Designing a minibinder against a Brachybacterium acetyltransferase

This site on an acetyltransferase from Brachybacterium posed a mixed chemical problem. Its strands and loops displayed nonpolar side chains among charged ones, so a binder had to cover greasy surface without stripping water from charges it could not pair. All structures and binding outcomes described here were computed rather than measured.

The target sequence was: MSDPRDPRPSQRPGWAPFLTPGTRVVVRHAIDREASPGGESMTDALGTVVAADADTITIMTRRGEVSVLRGLVLATKEVPPAPVRRHRDDPR

The starting binder, 90 residues long, was: PKFDIDFENMSLSEAIRVLSELMENYPGNPREAVYFLEALFPKVRDDVDEDDAYKLEFRLELFRMNVSSGAPPEILQEMLRQFIRLIEEQ

Computed backbone of the complex, before any changes:
Amino acid sequence: MSDPRDPRPSQRPGWAPFLTPGTRVVVRHAIDREASPGGESMTDALGTVVAADADTITIMTRRGEVSVLRGLVLATKEVPPAPVRRHRDDPR
Amino acid sequence: PKFDIDFENMSLSEAIRVLSELMENYPGNPREAVYFLEALFPKVRDDVDEDDAYKLEFRLELFRMNVSSGAPPEILQEMLRQFIRLIEEQ
Repeated sequence: MSDPRDPRPSQRPGWAPFLTPGTRVVVRHAIDREASPGGESMTDALGTVVAADADTITIMTRRGEVSVLRGLVLATKEVPPAPVRRHRDDPR
Repeated sequence: PKFDIDFENMSLSEAIRVLSELMENYPGNPREAVYFLEALFPKVRDDVDEDDAYKLEFRLELFRMNVSSGAPPEILQEMLRQFIRLIEEQ
């Protein structure tokens, strides 16, 4: 993985092409089990990508920004954009 | 303890109970666990908010893939626990 000539870096989930600012995603990533309240080794973040650097993806979630090292991403998926000014499940 | 379940009328509390019993019997038949999760998911999806519905769908897809790839029982149990926890947070 440290060799830049690896022919398949784009096949790793942390380098999925849709991980770009503005895209709504759900990302499963590894976490420190000892820092986790339930002893979990992984967790999911759902939200909009707000920054995508060479090594890091930052996602704005309902609970705030989550920054994940691309190498710690285990799986990801694009999800539809959230509705704007319309709250069918939360009428606010 | 067999699951004699009416999935169409299952409450979230019943879904939590069924999944907890499934987890306690691990490493039973992981393909049976996929079948139960797939049967439960439409009901649970309708009872949670949209963001959590997408998370649950994602977790189900990942569980299915990990069962198919022969993931260790410890990993599958952790994934089931995370599925249950998201439902409990409703």

The binder met the target mainly through its third and fourth helices. A script chose mutations in the binder, building each candidate from the best design so far.

The first candidate combined D52E, F58R and M79Y. Binder D52 had formed a salt bridge with target R62, F58 had nestled among target V26, R28, D44, A75, T76 and K77, and M79 had rested on target M42. This binder was predicted to fall far short of the starting design. No reliable binding pose emerged, plausibly because a charged arginine was a poor substitute for a well-packed ring.

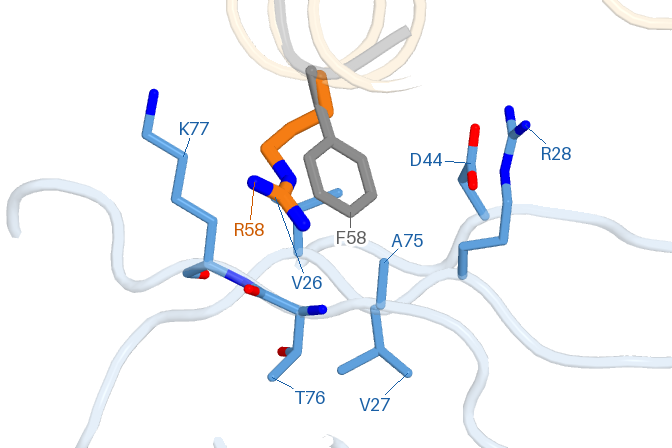
F58R overlaid on the earlier pose, with the old side chain gray, the new one orange, and target residues including V26, R28 and K77 blue. Each close-up shows one of several predicted models, with close polar atoms joined by dashes; the text counts only contacts that most of the models share.

Next came D47T, D52S and E78D. Binder D47 had no lasting target contact, D52 had paired with target R62, and E78 had paired with target R33 while hydrogen bonding to target S41. Predicted binding worsened sharply. None of the replacements held a steady contact, suggesting that both helices had lost a polar anchor.

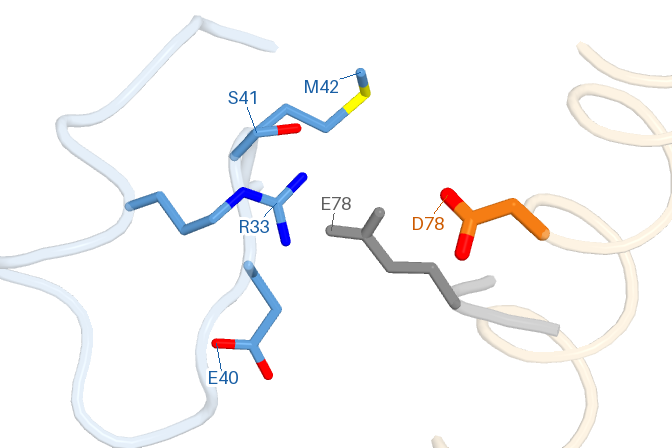
E78D near target R33, E40, S41 and M42.

E78W and R85N replaced helix 4 residues that had formed salt bridges with target R33 and E40, respectively. Placed in the starting design, they shifted computed binding unfavorably. The tryptophan lay against target M42 and the asparagine found no regular partner, so the added packing apparently did not repay the lost charge pairs.

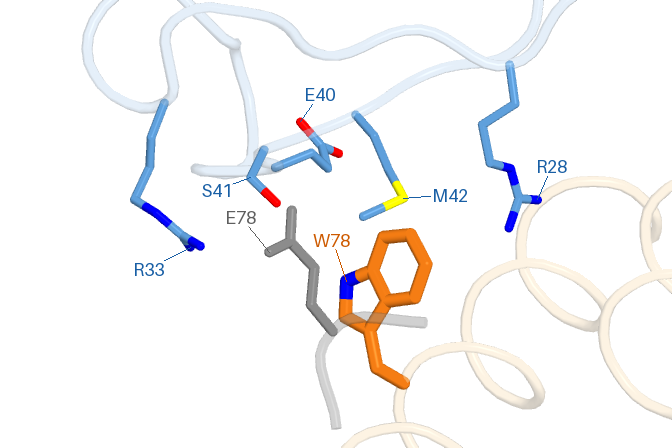
E78W near target R33, S41 and M42.

Y54E and E78D altered the tyrosine lying against target V79 and P80 and the glutamate reaching target R33 and S41. The resulting binder was expected to underperform the starting design by a wide margin. The pose moved, with binder E54 touching target L46 and D78 keeping its salt bridge but losing its hydrogen bonds. Neither mutation could be blamed alone.

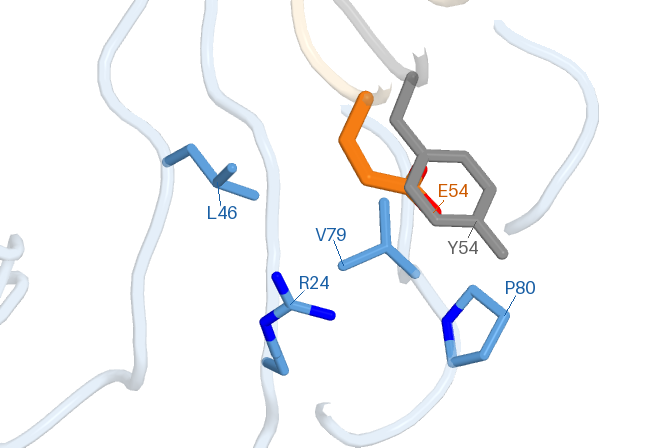
Y54E among target R24, L46, V79 and P80.

E50P and D52A changed the beginning of helix 3, where E50 had grazed target P83 and D52 had paired with target R62. Modelled binding worsened. Neither new residue engaged the target steadily, and the missing salt bridge was a likely cost, although proline might also have affected the backbone.

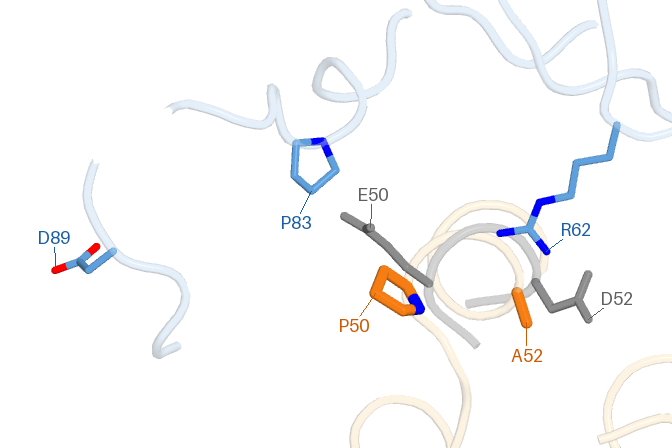
E50P and D52A with target R62, P83 and D89.

E50T, Y54K and F58H replaced residues that had brushed target P83, covered target V79 and P80, and sat on the target's strands, respectively. Together they moved predicted binding strongly in the wrong direction. The binder could not be placed with confidence, perhaps because both aromatic contacts had become more polar at once.

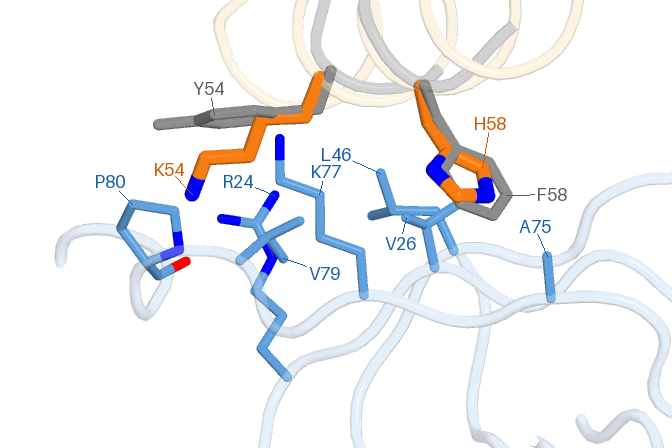
F58H and Y54K overlaid on the earlier pose, near target V26, K77 and V79.

D52Q and F58K neutralized the partner of target R62 and put a lysine where the ring had met target V26 and its neighbors. This candidate was predicted to bind far less well than the starting design. It had no dependable pose, and a flexible cation probably fitted badly between target R28 and K77.

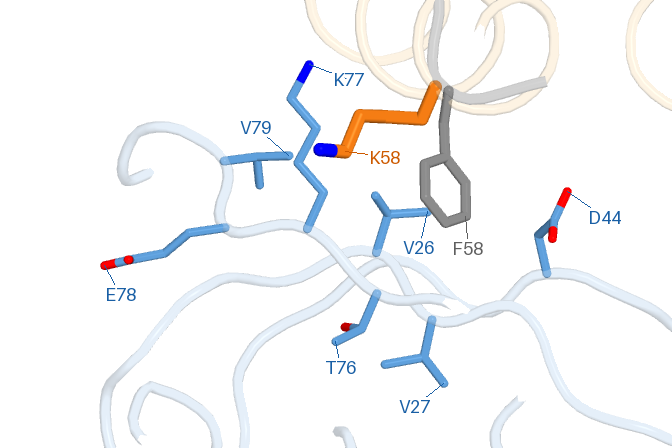
F58K overlaid on the earlier pose, near target V26, D44 and K77.

Y54R, F58Y and E61L changed the contact with target V79 and P80, the ring on the strands, and a salt bridge to target K77. Computed binding deteriorated greatly, and no convincing complex formed. Keeping an aromatic ring at binder position 58 was insufficient here, though the effect of its added hydroxyl could not be separated from the other mutations.

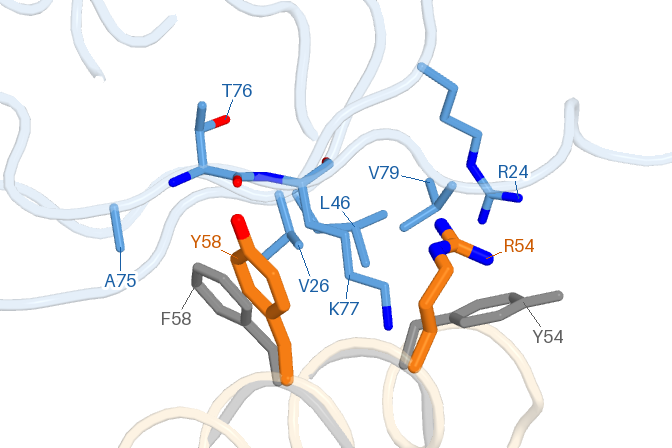
F58Y and Y54R overlaid on the earlier pose, near target V26, K77 and V79.

Y54E was then paired with Q82L. The tyrosine had covered target V79 and P80, while the glutamine had touched target E40 and hydrogen bonded to the backbone of target M42. The pair shifted predicted binding favorably, and both were carried forward into the best design so far. Binder E54 lay against target L46 and V79, and L82 against target E40 and M42. Leucine plausibly suited the nonpolar methionine, but its contribution was not isolated.

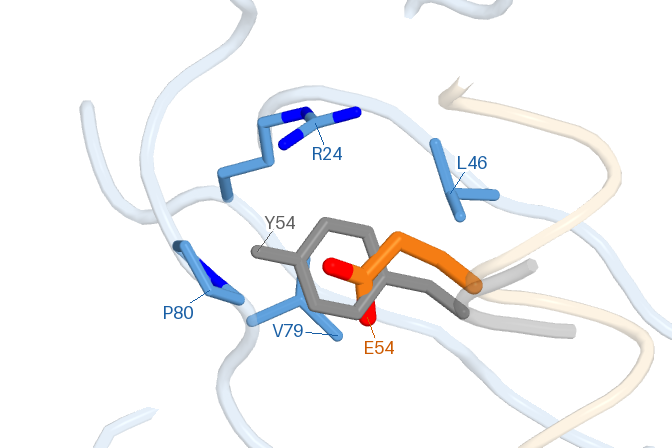
Y54E beside target R24, L46, V79 and P80.

D52Q, R59K and E61L each replaced a salt-bridging residue, the partners being target R62, D44 and K77. This binder was predicted to trail the best design so far by a long way. Its placement was uncertain, possibly because removing acids weakened the match to the target's basic surface.

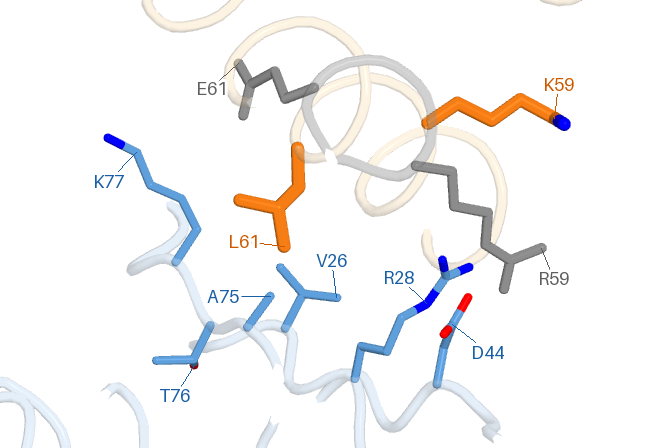
R59K and E61L near target R28, D44 and K77.

D49E lengthened a loop residue paired with target R62, and R59S removed an arginine that had bridged to target D44 while sitting near the like charge of target R28. Predicted binding held about level, and neither mutation was kept. Binder E49 preserved its salt bridge and S59 hydrogen bonded to target R28, so that bond and reduced repulsion may have offset the lost pairing.

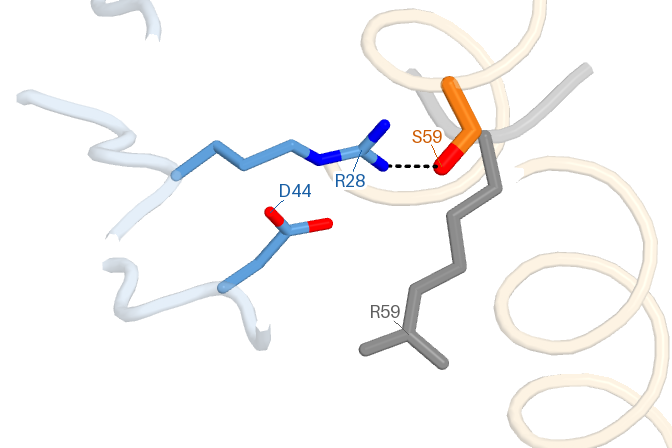
R59S with target R28 and D44.

R81Y and L82R changed neighbors in helix 4, where R81 had paired with target E40 and L82 had leaned on target E40 and M42. In the best design so far, they caused a large drop in computed binding. No trustworthy pose remained, and either losing the salt bridge or placing a charge beside methionine could have contributed.

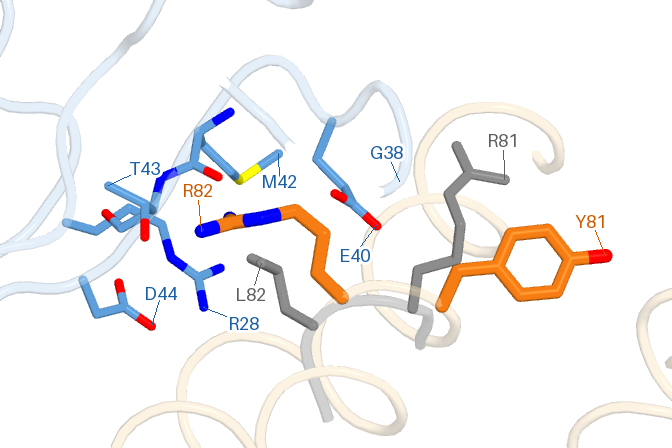
L82R and R81Y overlaid on the earlier pose, near target E40, M42 and T43.

R59S returned with E78D, replacing the partners of target D44 and R33. This candidate roughly matched the best design so far in predicted binding and was not adopted. Binder S59 again hydrogen bonded to target R28, while D78 still reached target R33 and S41. The shorter acid seemed adequate in this setting.

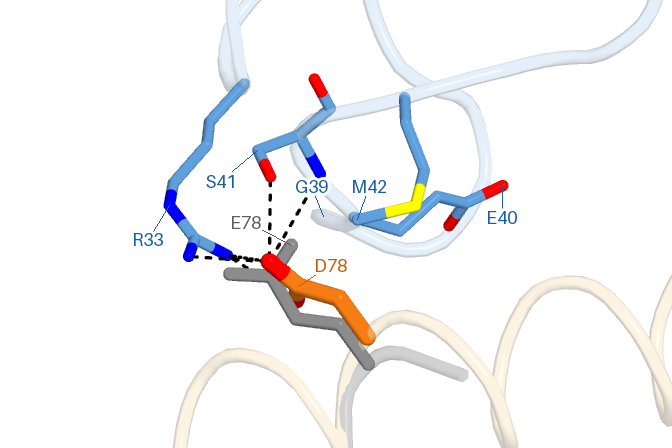
E78D beside target R33, E40, S41 and M42.

D51N and R85Q substituted neutral amides for an aspartate paired with target R24 and R62 and an arginine paired with target E40. Modelled binding fell steeply. The lack of a settled pose suggested that hydrogen bonding could not replace charge at one or both positions.

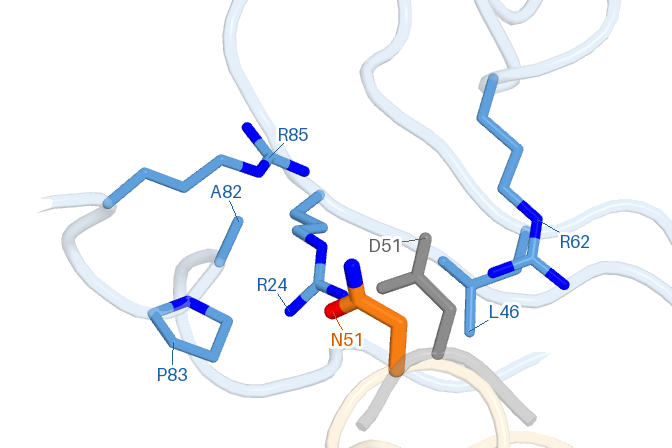
D51N overlaid on the earlier pose, near target R24, L46 and R62.

D47T and D52S changed one aspartate without a steady target partner and another paired with target R62. Introduced into the best design so far, they greatly weakened predicted binding. No reliable pose was found. Loss of the salt bridge was the simplest explanation, although an effect of D47T on helix 2 remained possible.

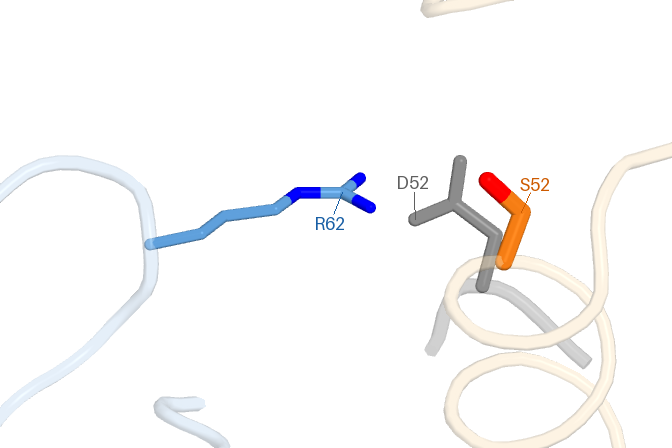
D52S overlaid on the earlier pose, beside target R62.

I16A and R31Y, at positions without lasting target contacts, accompanied E78D, at the residue engaging target R33, E40, S41 and M42. This binder was predicted to outperform the best design so far, and all three mutations were carried forward. Binder D78 retained the glutamate's contacts, L82 additionally reached target T43, and A16 and Y31 stayed uninvolved. Helix 4 may have seated more snugly, but the contacts did not reveal which mutation helped.

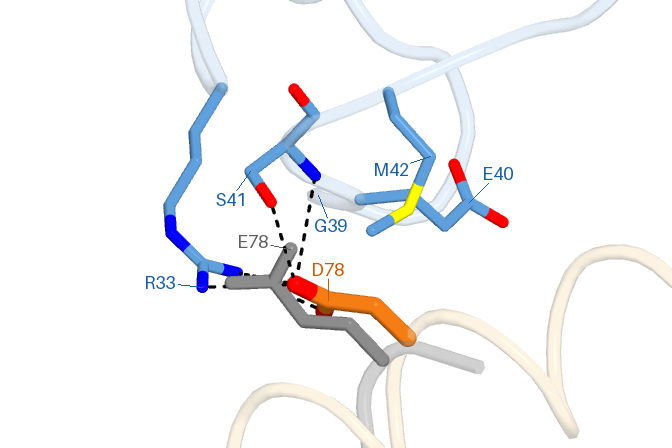
E78D with target R33, G39, E40, S41 and M42.

D49E and L86Y altered a partner of target R62 and a leucine with no regular target contact. Expected binding worsened greatly. Binder E49 kept its salt bridge and Y86 gained no partner, but binder D51 lost its pairing with target R62. Since D49E had been tolerated earlier, an indirect effect of the bulky tyrosine seemed plausible.

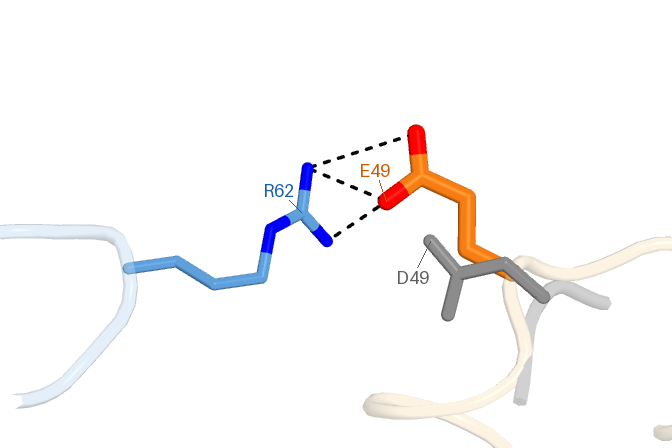
D49E beside target R62.

P73A and L86Y replaced helix 4 residues that had no steady hold on the target. They shifted computed binding sharply downward. Neither new residue engaged the target, yet binder E54 lost touch with target V79, and D78 with the backbone of target S41. The recurrence of L86Y hinted at disturbed packing within the binder, without proving it.

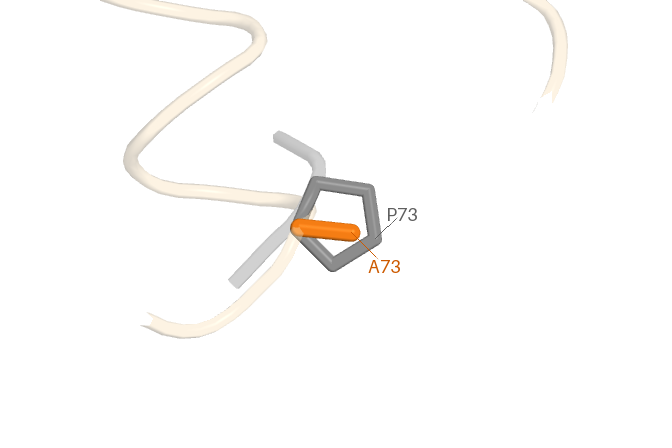
P73A, with no target residue near enough to be drawn.

E54A, E61G and R81Q changed residues that had touched target L46 and V79, paired with target K77, and rested on target E40 near target R33, respectively. This binder was predicted to perform about as well as the best design so far, which stayed in place. Binder A54 only grazed its neighbors, G61 lost the salt bridge, and Q81 still touched target E40. Reduced repulsion from target R33 may have balanced the losses.

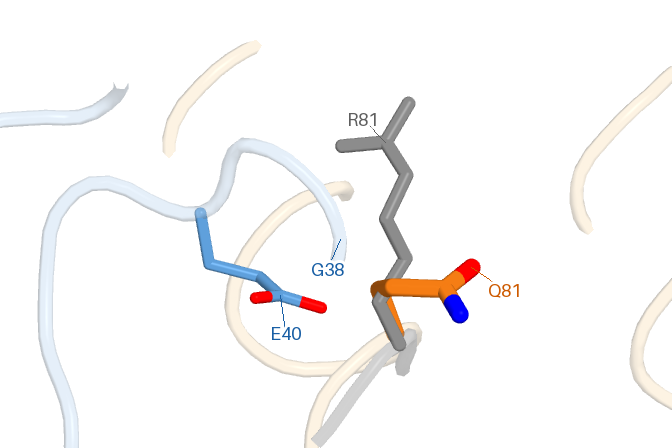
R81Q near target G38 and E40.

The overall best design carried I16A, R31Y, Y54E, E78D and Q82L. It had a confidently modelled interface and was predicted to bind better than the starting design.

Its sequence was: PKFDIDFENMSLSEAARVLSELMENYPGNPYEAVYFLEALFPKVRDDVDEDDAEKLEFRLELFRMNVSSGAPPEILQDMLRLFIRLIEEQ

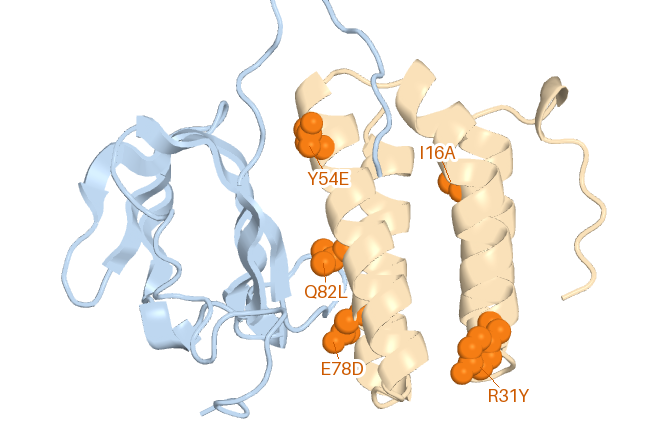
The whole final complex, with the target pale blue, the binder pale orange, and side chains differing from the start as orange spheres.

Taken together, the predictions favored a phenylalanine at binder position 58, seated on the target's strands, and an acidic cluster at binder positions 49, 51 and 52 facing target R24 and R62. Every candidate that changed binder D51, D52 or F58 fared worse, although each carried other mutations too. Position 49 accepted glutamate in one combination.

Along helix 4, the predictions favored an acid at binder position 78 for target R33 and S41, nonpolar methionine and leucine at 79 and 82 for target M42, and arginine at 85 for target E40. Binder positions 54, 59, 61 and 81 were more forgiving in some combinations. The changes to avoid, on this computed evidence, were neutralizing the acidic cluster, putting positive charge at 58 or 82, removing the charges at 78 and 85, and placing tyrosine at 86.